Mutations in a nanobody designed against a YARHG domain-containing protein

The target was a YARHG domain-containing protein from Aquificota.

Target sequence: MRKLLFVLFLTLPALSKQIGITQEQFCHFSYTIYKGCYQRGLMPGVDCNTLSEGIKFGKGFNKKQVDYIKKSCKTGCFLGKNKFKLQSENVFVENCLK

Starting nanobody, numbered sequentially: QVQLQESGGGLEQAGDSLRLSCAASGLISSISTGGWFRQAPGKEREFVAYIILRDGRAYYTNSVKGRFTISRDNAKNTVYLQMNSLKPEDTAVYYCARSTLTGFGVLPEDYDYWGQGTQVTVSS

Modelled complex:
């Protein structure tokens, strides 16, 4: 009985961390990755496919979210590599929310 | 299924203008983005321009800014590429493409549907 109570107390913080993020929070996070990969794309020698496929995902991202973040990174990296102008956060998030 | 039909390609002199058209038909209700790519012999297909169909915002590769204009006519389900001040390096097969994604459009894998291509040749 005492072992089960200790196990239950240790799992409560993990359950609260499994509360999903809002779509708006997800879109702002995706922009952070997009901008970070853009900055890496400005640097010589980057392979944008390798960069985007190397992203590690924590628990709680579904397949659609993983795919979106990888595409955001690959796009950002490509824009940086080719010296294109980066989209503003507002424009990026507006498109993400659509 | 979406079908794309390109028109307007041809032979031009350097400095001339040319307008390409890309009409879409079929199940187009989910289409959000129209794009143009080009492919010169022995090269990879490269991004030229894309447009967000809903609001008309457009993005261009650096070598065509100020010379090319992408536009759309949503009533005709058509995307255009107006190509002014043509250069010999613009010589390529031009492909139109359409995507269900908004805010992406610079990579070929962003696009779900492709036209067959139209040749543009610019002599010096």
């Amino acid at each position: 009985m005492r072992k089960l109570l200790f196990v239950l107390f240790l799992t409560l913080p993990a359950l609260s961390k499994q509360i999903g993020i809002t779509q708006e929070q997800f879109c702002h996070f995706s922009y952070t990755i997009y901008k970070g990969c853009y900055q890496r794309g400005l640097m010589p020698g980057v392979d944008c496919n390798t960069l985007s496929e190397g992203i590690k995902f924590g628990k709680g991202f579904n397949k659609k979210q993983v795919d979106y973040i990888k595409k955001s990174c690959k796009t950002g990296c490509f824009l940086g590599k080719n010296k294109f102008k980066l989209q503003s956060e507002n424009v990026f998030v507006e498109n993400c929310l659509k | 299924q979406v079908q794309l039909q390109e028109s307007g390609g041809g032979l031009e002199q350097a400095g001339d203008s040319l307008r390409l058209s890309c009409a879409a038909s079929g199940l187009i209700s989910s289409i959000s983005t129209g794009g143009w790519f080009r492919q010169a012999p022995g090269k990879e297909r490269e991004f030229v321009a894309y447009i967000i169909l809903r609001d008309g915002r457009a993005y261009y590769t650096n070598s065509v800014k100020g010379r090319f204009t992408i536009s759309r006519d949503n009533a005709k389900n058509t995307v255009y590429l107006q190509m002014n001040s043509l250069k010999p390096e613009d010589t390529a097969v031009y492909y139109c493409a359409r995507s269900t994604l908004t805010g992406f459009g610079v990579l070929p894998e962003d696009y779900d549907y492709w036209g067959q291509g139209t040749q543009v040749t610019v002599s010096s």

All structures were computed rather than measured, so every effect on binding is a prediction.

The first variant was Asp55Ala+Leu101Phe+Phe104His. In the starting design, the first incumbent, CDR2 residue Asp55 formed a salt bridge with target Lys98. In CDR3, Leu101 touched target Lys71, and Phe104 lay against the target's helical Tyr68, Lys71, Ser72 and Thr75. Taken together, the mutations were predicted to disfavor binding strongly. No reliable complex emerged. The lost charge pair, the bulkier residue 101 or the more polar ring at 104 could each have contributed.

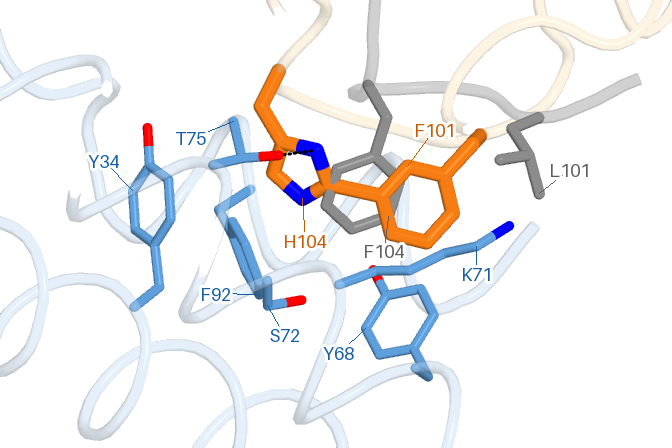
Leu101Phe and Phe104His near target Tyr68, Lys71, Ser72 and Thr75, with old side chains gray, new ones orange and target residues blue. Only one of the repeated predictions is pictured each time, with dashes for its possible hydrogen bonds; the text counts only contacts that most of the models share.

Ser32Arg+Leu101Phe+Phe104His combined the same CDR3 mutations with a change at CDR1 residue Ser32, which had no persistent target contact. This was predicted to be a large loss for binding. The binder again lacked a dependable position although Asp55 was intact, which cast suspicion on the CDR3 pair.

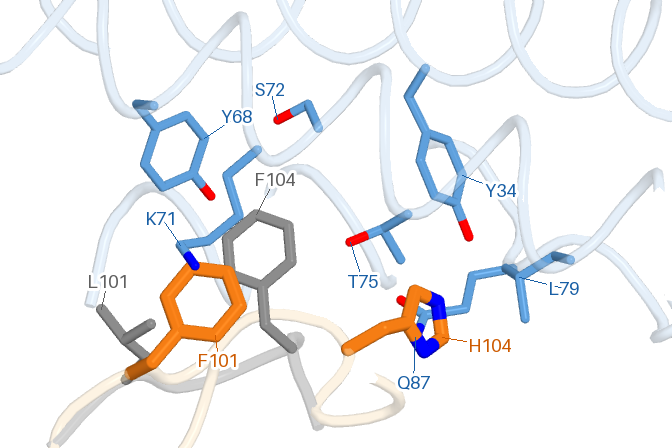
Leu101Phe and Phe104His, overlaid on the incumbent's pose, near target Tyr68, Lys71 and Thr75.

Leu107Glu+Glu109Asp altered the later part of CDR3, where Leu107 rested on target Lys74 and Phe78, and Glu109 lay along Lys74 and formed a salt bridge with it. Following these mutations, the target was predicted to be bound far worse than by the incumbent. The model settled on no clear arrangement. A carboxylate probably made a poor neighbor for the Phe78 ring, and the shorter aspartate may have reached the lysine less easily.

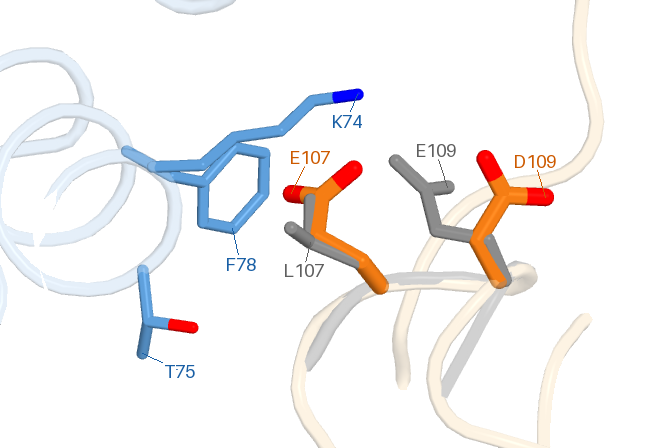
Leu107Glu and Glu109Asp, overlaid on the incumbent's pose, beside target Lys74, Thr75 and Phe78.

Next came Arg57Asn+Gly103Gln+Phe104His. Arg57, in CDR2, formed a salt bridge with target Glu94 and a hydrogen bond with Asn95, while sitting near the like-charged Lys98. Gly103 only grazed target Gln87 and Asn95, and Phe104 covered the patch around Tyr68. In the prediction, the binder ended up binding far worse. Its placement was uncertain. Any relief of repulsion from Lys98 may have been outweighed by losing the salt bridge, the glycine's flexibility or the phenyl ring.

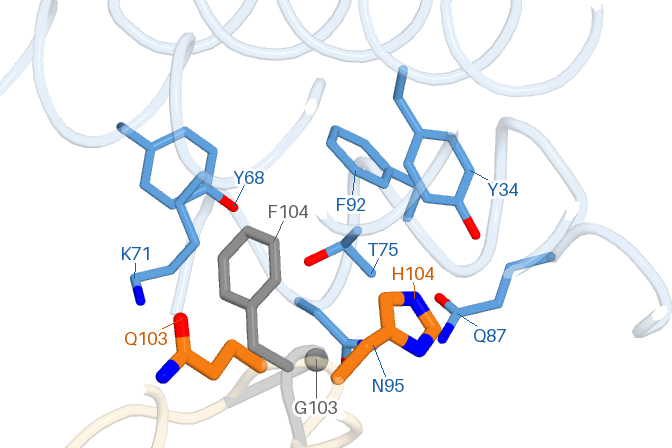
Gly103Gln and Phe104His, overlaid on the incumbent's pose, near target Tyr68, Thr75, Gln87 and Asn95.

Leu101Phe+Phe104His then changed only the two CDR3 residues that shared target Lys71. This mutant was expected to bind much less avidly than the incumbent. It gave no trustworthy complex, so the pair sufficed for the predicted loss without Asp55Ala or Ser32Arg. Histidine is smaller and more polar than phenylalanine and may have covered the helix poorly, but its effect could not be separated from that of Leu101Phe.

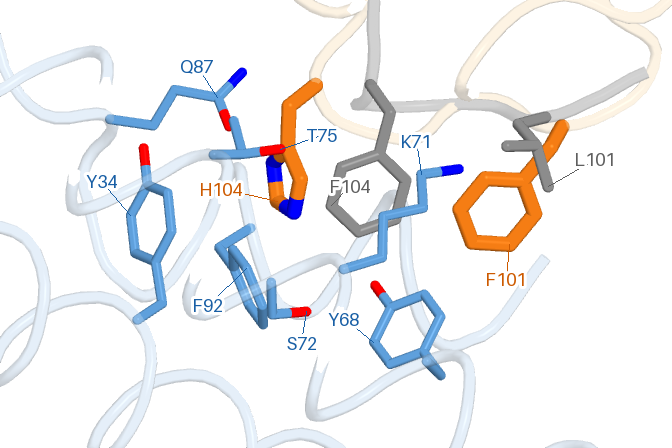
Leu101Phe and Phe104His beside target Tyr68, Lys71, Ser72 and Thr75.

Tyr59Leu+Leu107Gln replaced a CDR2 ring that leaned on the target's loop residue Gln87, along with the leucine against target Lys74 and Phe78. For this variant, binding was expected to be far weaker than the incumbent's. No binding mode was well defined. Glutamine, like glutamate earlier, put a polar group where a hydrophobic one had met Phe78, although the missing tyrosine could equally have been responsible.

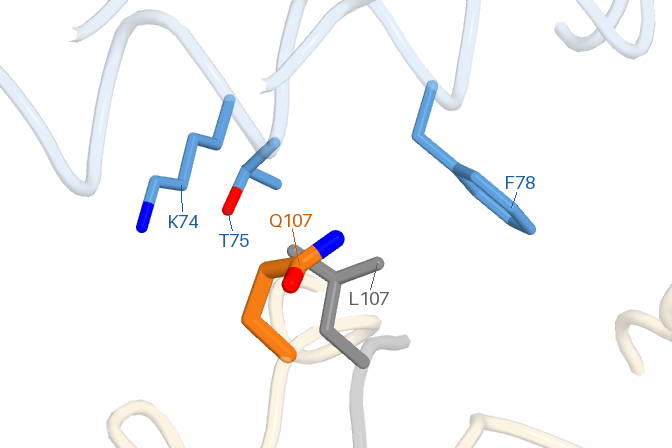
Leu107Gln beside target Lys74, Thr75 and Phe78.

Tyr59Gln+Gly103Val changed the tyrosine on target Gln87 and the glycine at the edge of Gln87 and Asn95. Together, these mutations appeared in the model to disfavor binding heavily. The binder could not be placed with confidence. Glutamine lacks tyrosine's flat face, and a branched valine may have restricted a backbone turn that glycine allowed.

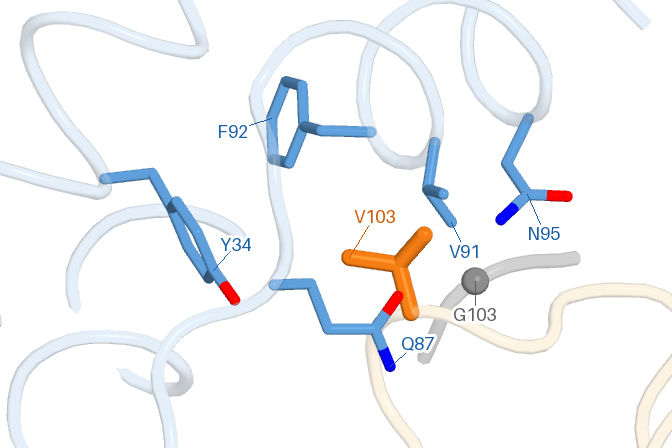
Gly103Val near target Gln87, Val91, Phe92 and Asn95.

Ser32Arg+Val106Phe paired the non-contacting CDR1 position with a CDR3 valine that sat against the target's helical Phe78 and Leu79. This was a predicted gain for binding, and the variant became the incumbent. Phe106 touched the same target residues, while Arg32 found no lasting partner. A larger hydrophobic side chain may have covered the patch more fully, but the contacts did not establish which mutation helped.

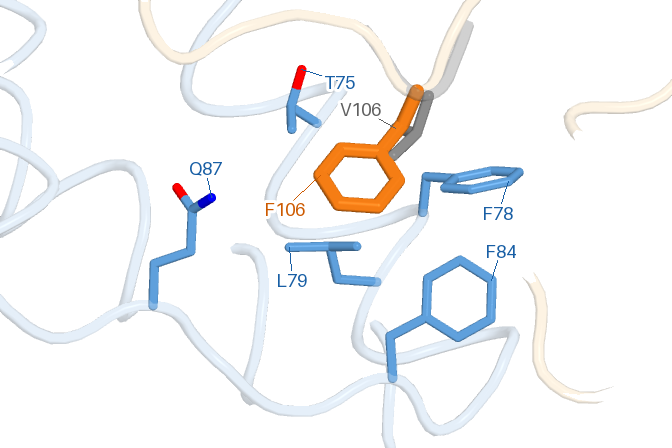
Val106Phe beside target Phe78, Leu79 and Phe84.

Leu101Phe+Phe104His was then applied to the new incumbent, again replacing the leucine on target Lys71 and the ring on the Tyr68 patch. Following the change, the target was predicted to be bound much worse. No credible complex formed, suggesting that Arg32 and Phe106 could not compensate for disturbing this part of CDR3.

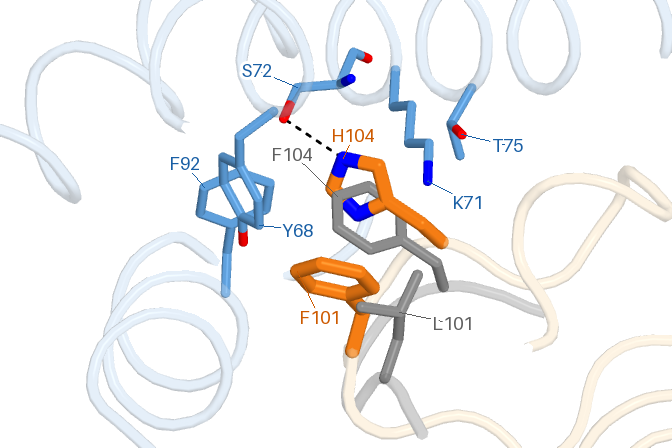
Leu101Phe and Phe104His near target Tyr68, Lys71, Thr75 and Phe92.

Ile28Thr+Phe104His+Phe106Val changed a CDR1 isoleucine with no stable target contact, the ring on the target's Tyr68 patch, and the ring on target Phe78 and Leu79. Here the binder ended up with far worse predicted binding. Its position was unresolved even with Leu101 retained. Because valine at 106 had supported a complex in the starting design, His104 was the likeliest cause, though it was not isolated.

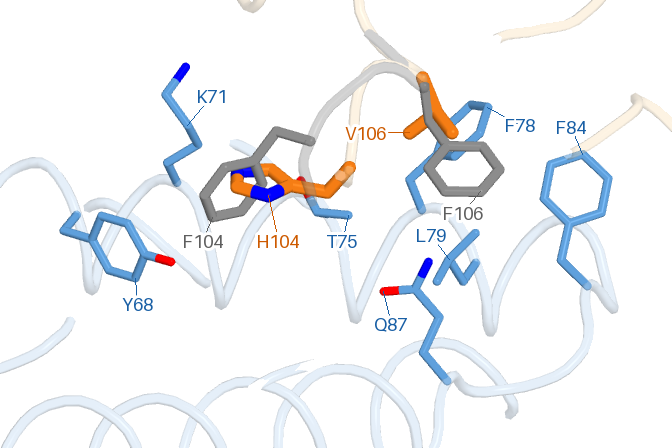
Phe104His and Phe106Val, overlaid on the incumbent's pose, near target Tyr68, Thr75, Phe78 and Leu79.

In Ile52Thr+Phe106Val+Leu107Met, the replaced residues were a CDR2 isoleucine that brushed target Asn95, the phenylalanine on target Phe78 and Leu79, and the leucine on target Lys74 and Phe78. The mutant was predicted to bind far more avidly than the incumbent and took its place, keeping Arg32. Thr52 made no persistent contact, Val106 still met Phe78 and Leu79, and Met107 added target Thr75 to the leucine's partners. The binder's Tyr59 gained contacts with target Leu79 and Lys85, including a hydrogen bond to the Lys85 backbone. Flexible, hydrophobic methionine may have fitted the helix better and let the binder settle closer, but the credit belonged to the combination.

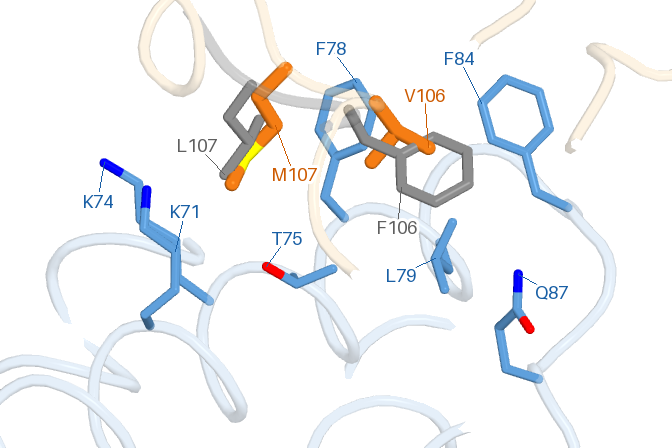
Phe106Val and Leu107Met beside target Lys74, Thr75, Phe78 and Leu79.

Thr102Gln+Val106Tyr enlarged the CDR3 threonine touching target Asn95 and the valine on target Phe78 and Leu79. For this variant, binding was expected to be about on par with the incumbent's, and the incumbent was retained. Gln102 hydrogen-bonded to Asn95 and reached target Lys98. Tyr106 kept the valine's partners and added target Phe84, which the binder's Phe47 also touched. However, Tyr59 lost its contacts with target Leu79 and Lys85, including the backbone hydrogen bond, so gains and losses may have cancelled.

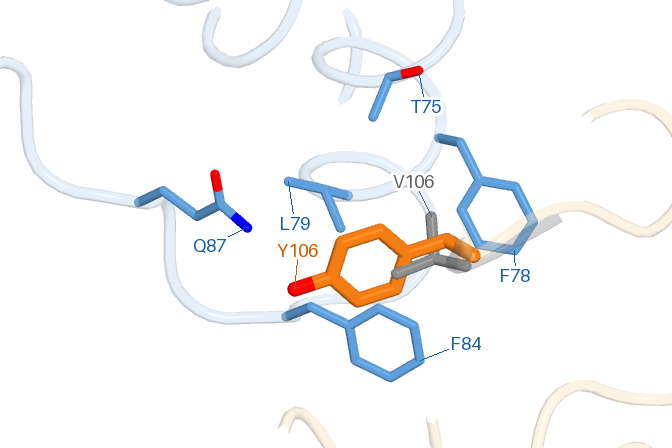
Val106Tyr beside target Phe78, Leu79 and Phe84.

Thr102Ala+Phe104Trp shrank the residue on target Asn95 and enlarged the ring on target Tyr68, Lys71, Ser72 and Thr75. As a pair, the mutations were predicted to disfavor binding sharply. Ala102 was left with only a marginal Asn95 contact, whereas Trp104 kept the phenylalanine's partners and also reached target Phe92. The contacts did not fully explain so large a drop. Weaker packing at 102 or a strained fit of the indole may have contributed.

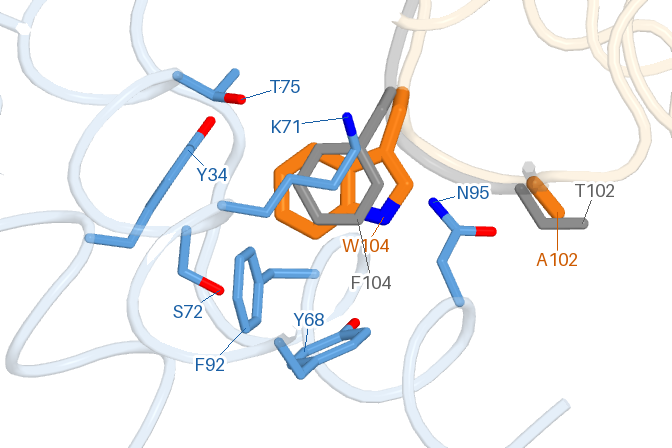
Thr102Ala and Phe104Trp near target Tyr68, Thr75, Phe92 and Asn95.

Tyr50Trp+Gly103Phe+Phe104Trp replaced CDR2 residue Tyr50, by then only lightly touching target Gln87, the glycine skirting target Asn95, and the ring on the Tyr68 patch. This amounted to a major predicted loss for binding. No convincing complex was obtained. Since Trp104 had allowed a defined complex in the preceding variant, added bulk at 50 or 103 may have crowded the interface further.

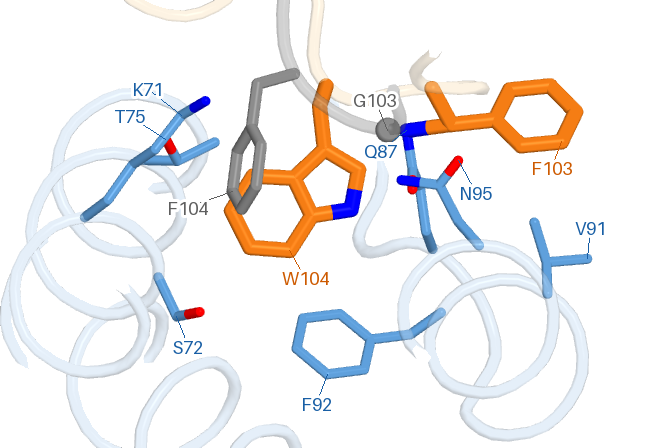
Gly103Phe and Phe104Trp near target Thr75, Gln87, Phe92 and Asn95.

Thr102Tyr+Phe104Tyr put phenolic rings in place of the threonine on target Asn95 and the phenylalanine on the Tyr68 patch. Following these mutations, the target was predicted to be bound far worse than by the incumbent. The binder shifted. Tyr104 kept target Thr75 but exchanged its other partners for target Tyr34 and Gln87, while Tyr102 touched target Val91 and hydrogen-bonded through its backbone to Asn95. Binder Arg32 replaced Arg57 in the salt bridge with target Glu94, and binder Leu101 and Phe47 met target Asn95 and Phe84, respectively. Tyr59 lost target Leu79, and framework Asn62 lost a hydrogen bond to the target's Lys83 backbone. The extra bulk or the hydroxyl at 104 may have forced a less favorable arrangement.

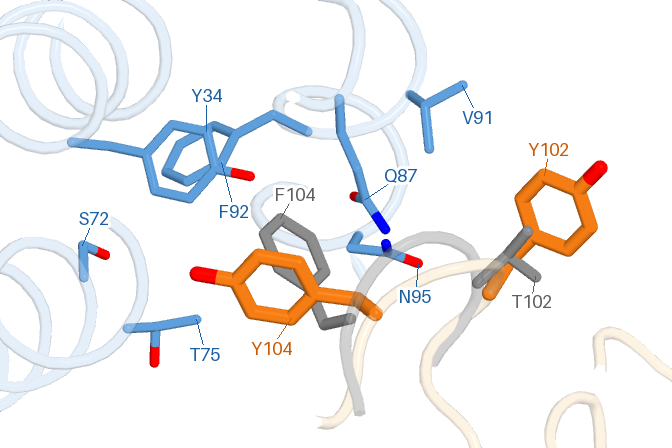
Thr102Tyr and Phe104Tyr near target Tyr34, Thr75, Gln87 and Val91, with the old binder overlaid on the new pose.

Tyr59Trp+Asp110Gln changed the tyrosine that touched target Leu79, Lys85 and Gln87 and hydrogen-bonded to the Lys85 backbone, plus the CDR3 aspartate paired with target Lys71. With these changes, the modelled binder ended up binding far worse. Its location was poorly determined. Tryptophan is larger than tyrosine and lacks its hydroxyl, and neutral glutamine cannot form a salt bridge, so either end of the interface may have loosened.

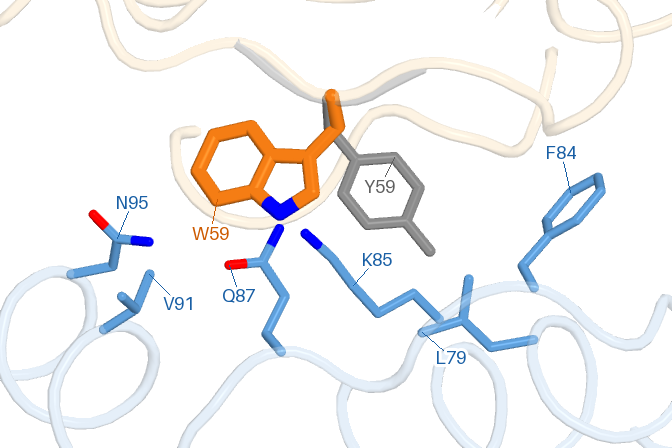
Tyr59Trp, overlaid on the incumbent's pose, near target Leu79, Phe84, Lys85 and Gln87.

Tyr50Leu+Gly103Asp altered two residues in slight contact with target Gln87 and Asn95, respectively. The mutant was expected to bind far less avidly than the incumbent. It yielded no reliable complex, which such sparse contacts did not explain. Tyr50 may have supported the binder's own loops, or position 103 may have had no room for a side chain, consistent with every substitution tried there.

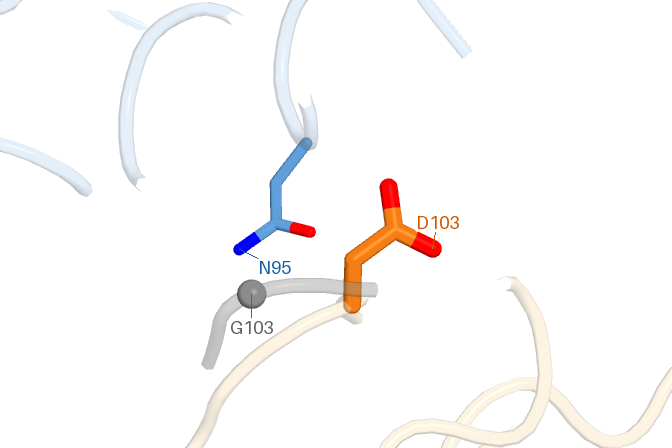
Gly103Asp, overlaid on the incumbent's pose, near target Asn95.

The best design overall carried Ser32Arg+Ile52Thr+Leu107Met, with position 106 back at valine. It was predicted to bind far better than the starting design, with a confidently modelled interface.

Final sequence: QVQLQESGGGLEQAGDSLRLSCAASGLISSIRTGGWFRQAPGKEREFVAYITLRDGRAYYTNSVKGRFTISRDNAKNTVYLQMNSLKPEDTAVYYCARSTLTGFGVMPEDYDYWGQGTQVTVSS

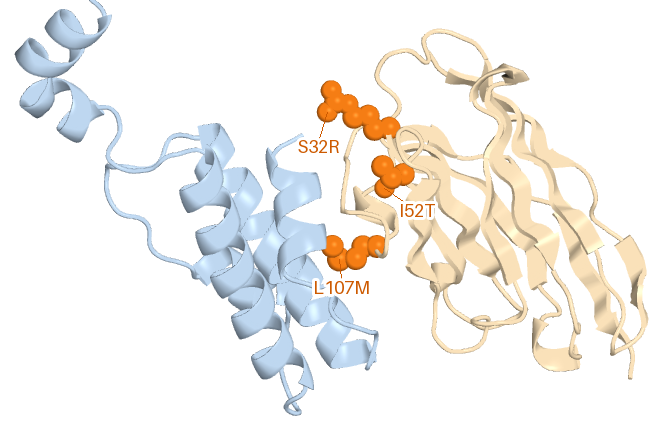
The final complex, with the target pale blue, the binder pale orange and side chains that differ from the start as orange spheres.

The predictions favored a hydrophobic CDR3 laid along the target helix from Tyr68 to Leu79. They preferred phenylalanine at binder position 104, against target Tyr68, Lys71, Ser72 and Thr75, with Leu101 beside Lys71. The best design had methionine at 107, against target Lys74, Thr75 and Phe78. Position 106, facing target Phe78 and Leu79, was more permissive, accommodating valine or an aromatic ring.

Around this core, the favored design paired binder Asp110, Glu109, Asp55 and Arg57 with target Lys71, Lys74, Lys98 and Glu94, respectively. It kept Tyr59 against target Leu79 and the Lys85 and Gln87 loop, and a modest polar residue at 102 against Asn95. Framework Thr61 and Asn62 met target Phe84 and the Lys83 backbone, while binder Lys65 remained near the like-charged target Lys85.

The predictions argued against histidine, tyrosine or tryptophan at 104, polar residues at 107, any of the side chains tried at 103, replacement of Tyr50 or Tyr59, and disturbance of the salt bridges. Because every variant combined mutations, these preferences were inferred from patterns across variants rather than established for single residues.